The starting design, a 94-residue minibinder, sat with its second helix against the target, a bacterial helix-turn-helix transcriptional regulator.

Target sequence: MAQQEYMAGMLRLLILNELSRGEGYGYGIAKGIQERSGGDLTVRPESLYPVLHRMEQEGLLSCKWIEADNGRPRKVYRLTKKGQGRWEKGRVQFTKQAQGALKAIGADLEPGSAGS

Starting design: SSEEKKKKIVKVIRTLIKRLKEIEKDNKEKGIDDLELDTLNDDQYDEIAGWLSYLKDLLDEAGITLSSVKDEAGVDEYEFDKLVSMLNKLFGPQ

The two are predicted to dock like this:
Amino acid sequence: MAQQEYMAGMLRLLILNELSRGEGYGYGIAKGIQERSGGDLTVRPESLYPVLHRMEQEGLLSCKWIEADNGRPRKVYRLTKKGQGRWEKGRVQFTKQAQGALKAIGADLEPGSAGS
Amino acid sequence: SSEEKKKKIVKVIRTLIKRLKEIEKDNKEKGIDDLELDTLNDDQYDEIAGWLSYLKDLLDEAGITLSSVKDEAGVDEYEFDKLVSMLNKLFGPQ
Repeated sequence: MAQQEYMAGMLRLLILNELSRGEGYGYGIAKGIQERSGGDLTVRPESLYPVLHRMEQEGLLSCKWIEADNGRPRKVYRLTKKGQGRWEKGRVQFTKQAQGALKAIGADLEPGSAGS
Repeated sequence: SSEEKKKKIVKVIRTLIKRLKEIEKDNKEKGIDDLELDTLNDDQYDEIAGWLSYLKDLLDEAGITLSSVKDEAGVDEYEFDKLVSMLNKLFGPQ
């Protein structure tokens, strides 16, 4: 249970971060997370879409429908003002928690990661 | 109107079923027998998830269930079960 809640919180922050860089659609968001993490984070689409839907219901994201090629719909997400605030605070909080967790398991980052 | 919303939903269902059948046929030619979200390639997934998300939003906006339009859409039992399964995987049960 705690691991699932932690992973969900990380995914939500990663979604907020991707959308802080511009609007995006579901598959593009998943791809962006993977690429920006250097391939270290793989987001399965089945995990992503339920989280996007919930974040929209919470008012963190808004969306619009765009007609893609051949008339198919594509749902484009963007951060709301509430979502932007959540991202800014969440980034700081997550960084502190992640650094604490790494220290606790003895996996401190290599030189250069903290500007040392 | 309510009737216009319902007609739109029926059209989206029919389009989604047509695309799923085409994908299933193409995938079987490549040796992929199962039609599931996790057996789709990236382009197929993006398309199908898009259609499913659109259908979900239309159903929610209209306040109706997929089952209420099953007969009008001409969806057989297999097709209906597939749509429900995929919607549940993406959005959870309502």

Helix 2 spanned a helical patch of the target around P45 and Y49 and a strand surface bearing W65, P73 and the basic R72, R74 and K75. From binder helix 4, L90 and F91 reached target Y49 and H53, respectively. All structures, and every gain, loss or lack of effect described here, were computed estimates rather than measurements. Each mutant was made from the running best, initially this design.

The first mutant combined K56R, at a lysine that grazed target H53, with L90K, at a leucine resting on target Y49. The pair was predicted to be strongly unfavorable for binding. No reliable pose emerged; a charge replacing a nonpolar contact may have contributed, but the swaps were not separated.

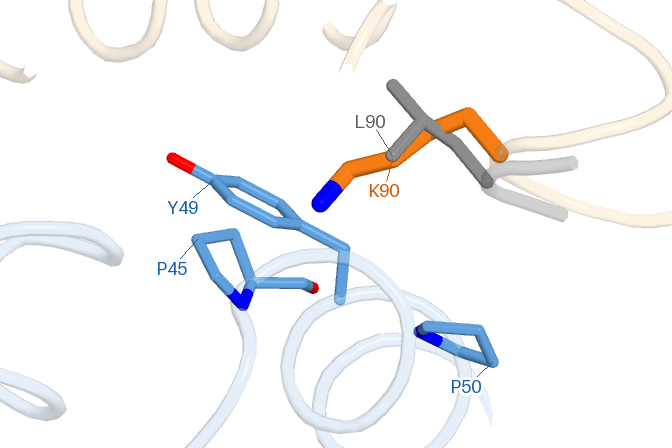
L90K overlaid on the earlier pose near target P45, Y49 and P50, with the old side chain gray, the new orange and target residues blue. Throughout, dashed lines are the polar contacts of just the one model drawn; the description keeps to bonds found in a majority of the models.

D43E and Y54R altered an aspartate that brushed target R72 and a tyrosine lying against target W65 and P73. In the modelled complex, this variant was roughly affinity-neutral. Both new residues kept those contacts, suggesting that arginine's long side chain could stand in for the ring.

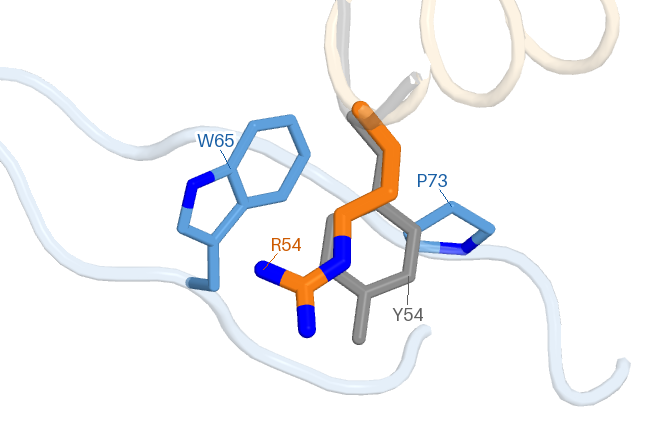
Y54R beside target W65 and P73.

D42K reversed the charge of a residue that touched and hydrogen-bonded to target Y27. Against the running best, the computed outcome was sharply negative for binding. The binder could not be placed confidently, perhaps because lysine cannot accept a hydrogen bond and brought positive charge near target R44.

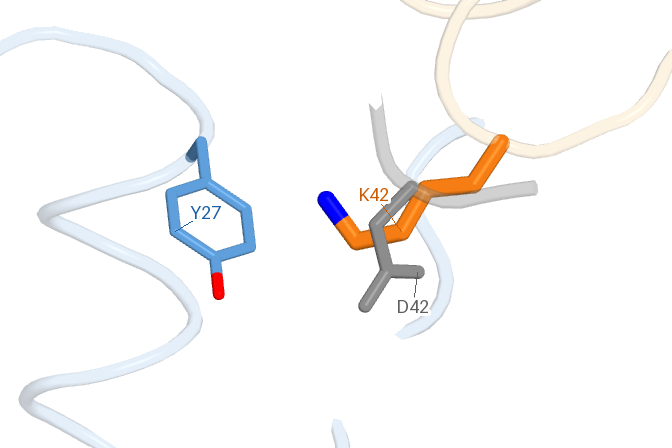
D42K beside target Y27.

G50D added a side chain where glycine had scarcely reached target W65 and P73. It was predicted to be highly favorable for binding and became the running best. D50 formed salt bridges with target R72 and R74, while binder D46 gained a backbone hydrogen bond to R72. The carboxylate probably filled a vacant site beside the two arginines.

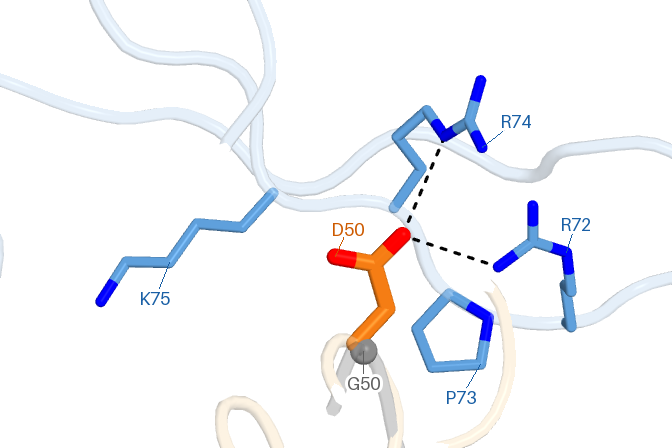
G50D among target R72, P73, R74 and K75.

D46N and D57I removed two acids: D46 had contacted target Y25 and Y27 and paired with R72 and R74, while D57 had bonded to target W65 and K75. The modelled variant was strongly affinity-reducing. It had no dependable pose, plausibly because salt bridges were removed at two sites.

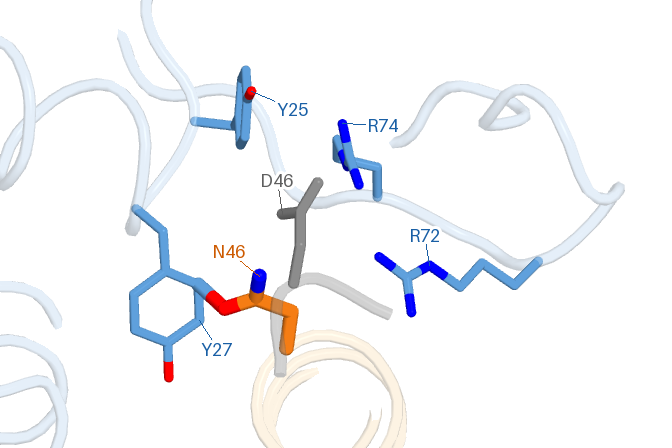
D46N with target Y25, Y27, R72 and R74.

D46S and D50E changed both aspartates that paired with target R72 and R74. The computed outcome was positive for binding, and both swaps were carried forward. E50 retained the salt bridges and, like S46, met target Y49. Binder D42 left target Y27 for P45 and a salt bridge with R44, and binder L90 lost target Y49. One acid apparently sufficed for the arginine pair.

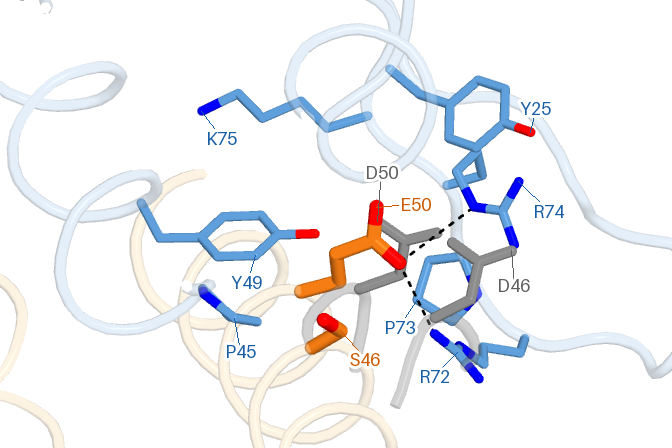
D46S and D50E near target Y25, Y49, R72 and R74.

E50D shortened that acid, while S53F replaced a serine on target W65 and Y54R a tyrosine on target W65 and P73. Together they were predicted to be favorable for binding and became the running best. D50 kept both salt bridges and hydrogen-bonded to target Y49, F53 nestled against target Y49, H53 and W65, and R54 preserved the tyrosine's contacts. Added aromatic packing was a plausible, though unisolated, contributor.

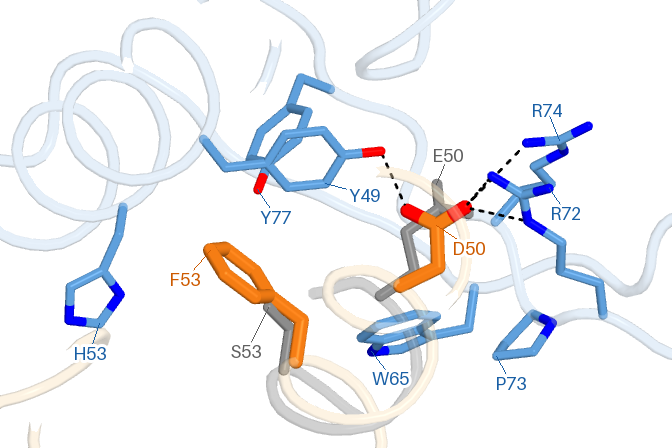
E50D and S53F with target Y49, H53, W65, R72 and R74.

D42E lengthened the acid on target R44 and P45, and R54V shortened the residue covering target W65 and P73. In the model, this change greatly reduced affinity. E42 kept only target P45, whereas V54 retained both partners, so the lost salt bridge may have mattered, although valine could share the blame.

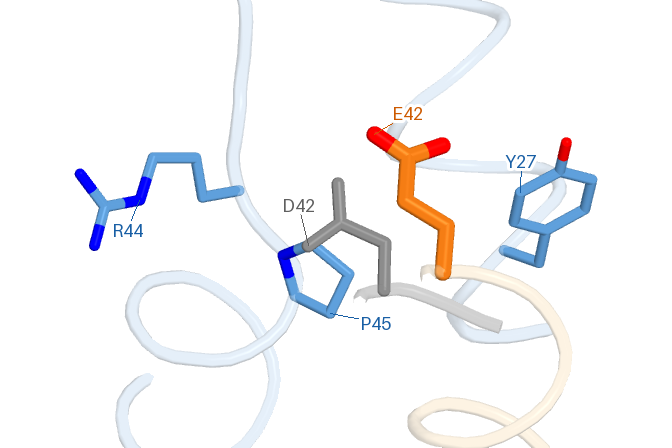
D42E near target Y27, R44 and P45.

A49V, D50N and W51F changed, respectively, a contact with target Y49, the acid bridging target R72 and R74, and a ring on target R72 and P73. The computed result was negative for binding. V49 and F51 kept their partners, but N50 held only a hydrogen bond to the backbone of target K75, pointing to the missing charge.

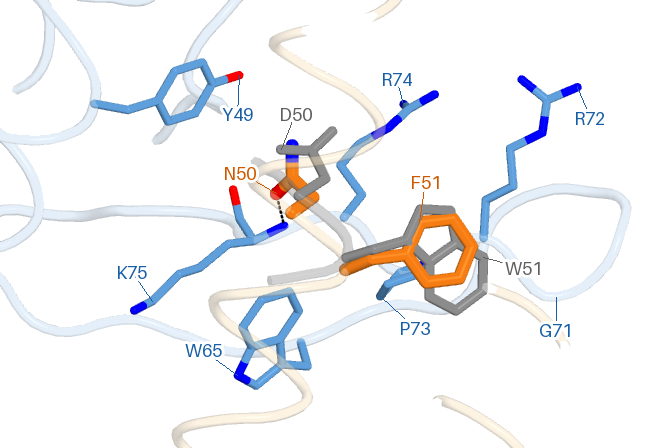
D50N and W51F near target R72, P73, R74 and K75.

D50N was then made alone, neutralizing the partner of target Y49, R72 and R74. It was predicted to be unfavorable for binding. N50 made only glancing contacts. Because asparagine nearly matches aspartate in size, this comparison suggested that the charge itself mattered.

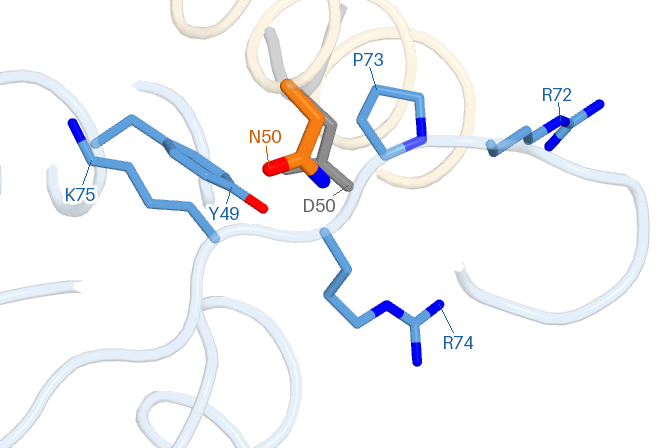
D50N with target Y49, R72 and R74.

E47D, R54K and D57T altered residues touching target R72, target W65 and P73, and target W65 and K75, respectively. The modelled variant lost much affinity. D47 gained a salt bridge to target R72 and K54 kept its contacts, but T57 merely leaned on target W65. Losing its hydrogen bond there and the salt bridge to target K75 may have outweighed the gain.

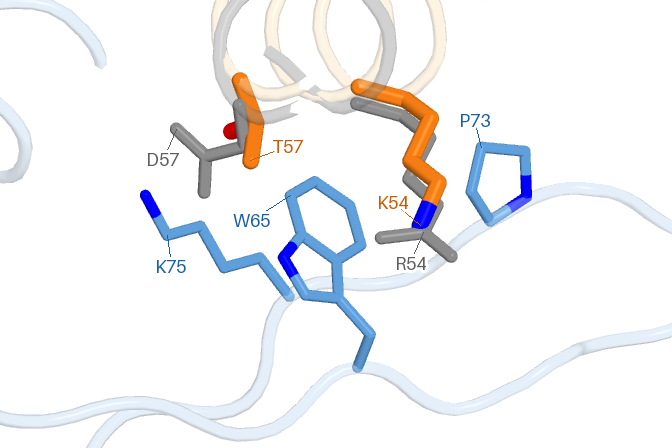
D57T and R54K beside target W65, P73 and K75.

R54E reversed the charge lying over target W65 and P73. Against the running best, the computed outcome was strongly negative for binding. E54 hydrogen-bonded to target W65 but left P73, the pose shifted, and binder D50 lost its salt bridge to target R72. A carboxylate probably covered these rings less well than arginine or tyrosine.

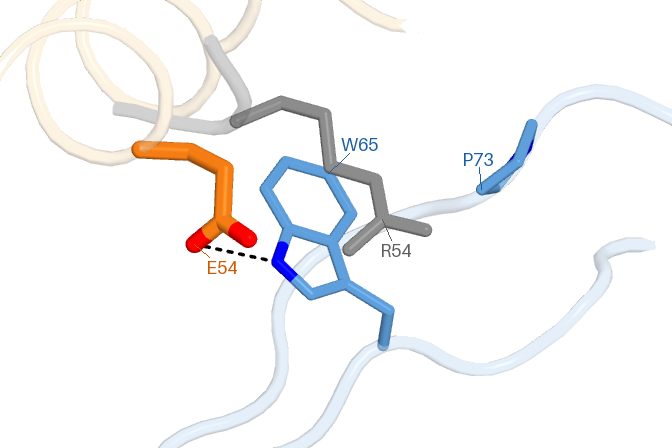
R54E beside target W65 and P73.

E47N and F91S replaced side chains resting on target R72 and H53, respectively. The pair was predicted to be very unfavorable for binding. Neither new residue held a lasting contact, the binder moved, and D50 lost its bonds to target Y49 and R72. One or both original residues may have steadied the pose.

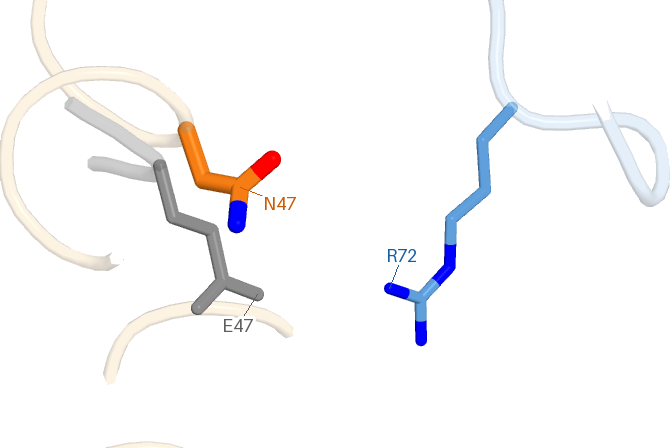
E47N beside target R72.

D42L removed the acid paired with target R44, and Y45L the ring spanning target P45, E46 and Y49. In the modelled complex, the change was strongly affinity-reducing. L42 met target Y27 instead, and L45 no longer reached target E46. Nonpolar contact seemingly could not replace the salt bridge and broad ring together.

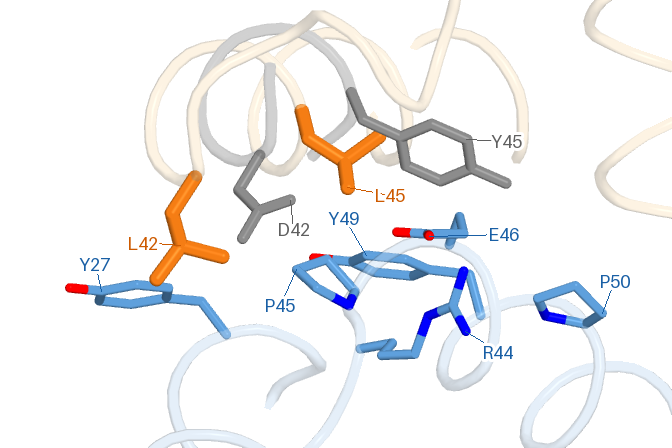
D42L and Y45L near target Y27, R44, P45, E46 and Y49.

W51V, F53I and D57W exchanged the ring on target R72 and P73, the ring among target Y49, H53 and W65, and the acid bonded to target W65 and K75. The computed outcome was heavily negative for binding. No trustworthy pose remained, possibly because two aromatic contacts and a salt bridge were removed at once.

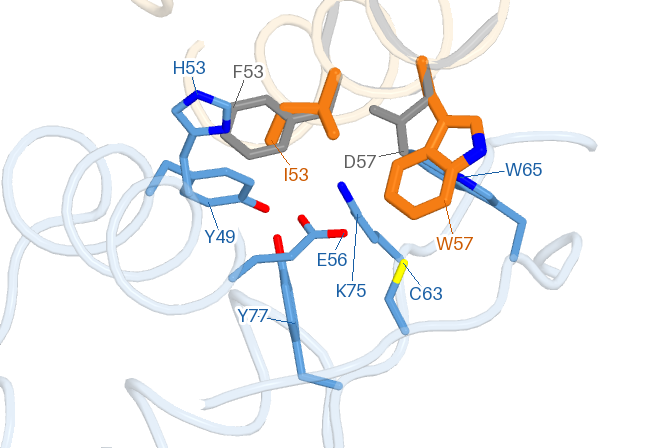
F53I and D57W overlaid on the earlier pose near target Y49, H53, W65 and K75.

Y45I and A49T changed two residues touching target Y49, and W51I one touching target R72 and P73. The set was predicted to be deeply unfavorable for binding. The binder found no convincing placement; two rings were gone, and three β-branched side chains may also have destabilized helix 2.

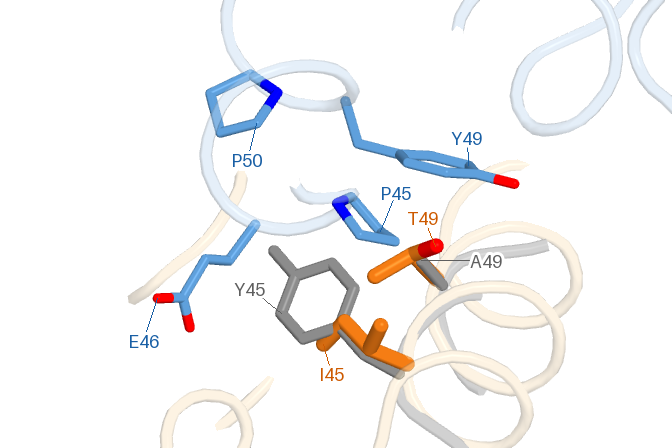
Y45I and A49T overlaid on the earlier pose near target P45, E46, Y49 and P50.

F91V shrank the helix 4 residue lying against target H53. The modelled variant was about affinity-neutral and was not retained. V91 still touched that histidine, with some contacts rearranged elsewhere, so a smaller nonpolar group appeared adequate.

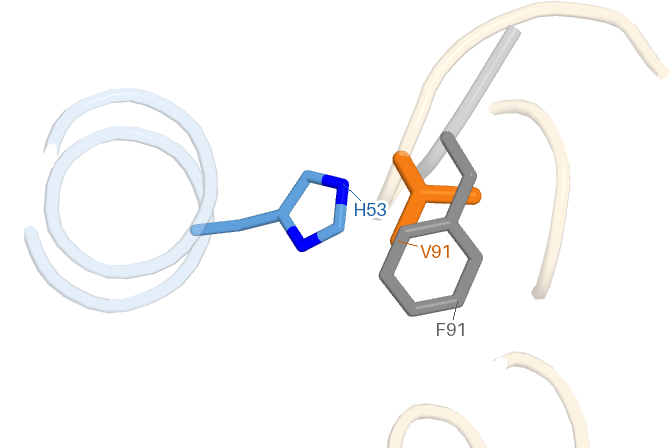
F91V beside target H53.

Y45F removed the hydroxyl from the ring on target P45, E46 and Y49, while E47R and D50W replaced two acids contacting target R72. The computed outcome was steeply negative for binding. No pose was assigned with confidence. Bulk in place of the salt bridges, plus added positive charge, probably suited the target's arginines poorly.

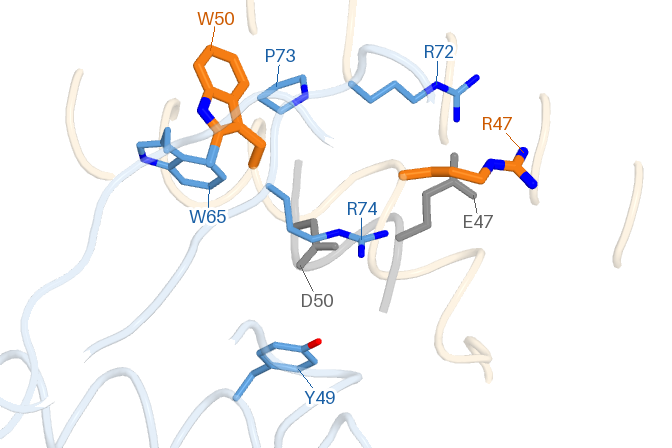
D50W and E47R near target Y49, R72, P73 and R74.

F53H changed the ring among target Y49, H53 and W65, and D57A truncated the acid bonded to target W65 and K75. The pair was predicted to be markedly unfavorable for binding. The new histidine lost target Y49, and A57 only skimmed target W65; either loss could have been responsible.

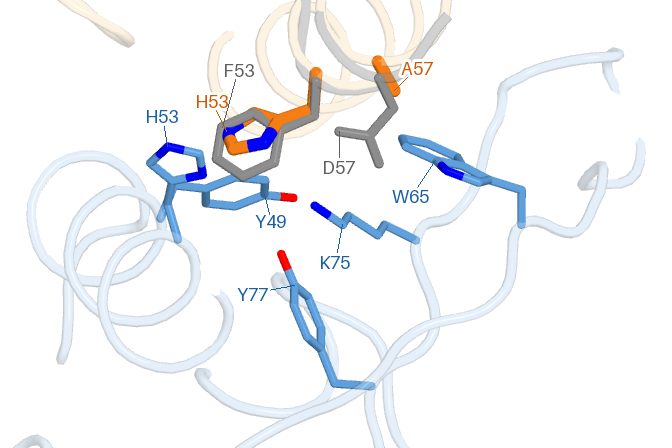
F53H and D57A with target Y49, H53, W65 and K75.

The best design overall came from the E50D, S53F and Y54R mutant. It differed from the start by D46S, G50D, S53F and Y54R, and was predicted to bind far better.

Final design: SSEEKKKKIVKVIRTLIKRLKEIEKDNKEKGIDDLELDTLNDDQYSEIADWLFRLKDLLDEAGITLSSVKDEAGVDEYEFDKLVSMLNKLFGPQ

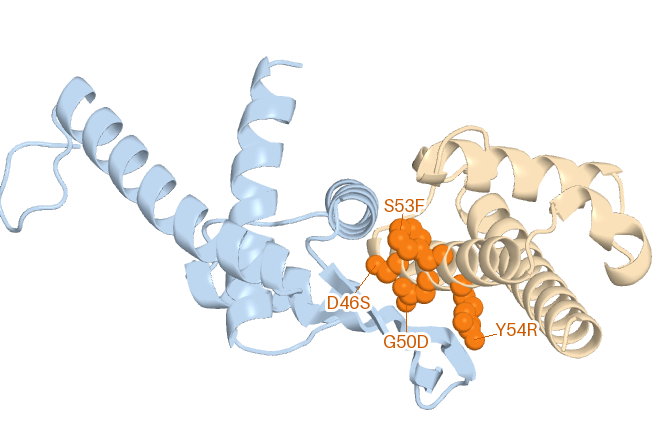
The final complex, with the target pale blue, the binder pale orange and side chains differing from the start as orange spheres.

The predictions favored a binder helix that offered acids to the target's basic residues and broad side chains to its rings. The clearest preference was for a carboxylate at binder position 50, facing target R72 and R74; with it present, position 46 could be serine. Aspartates at binder positions 42 and 57 paired with target R44 and K75, and aromatics at binder positions 45, 51 and 53 covered target P45, Y49, W65 and P73, although this evidence came mostly from combined swaps. Binder position 54 accepted tyrosine or arginine, and 91 phenylalanine or valine. The predictions disfavored lysine at 42, neutralizing 50 and glutamate at 54, along with combinations that removed the acid at 57 or traded the helix 2 rings for smaller aliphatic groups.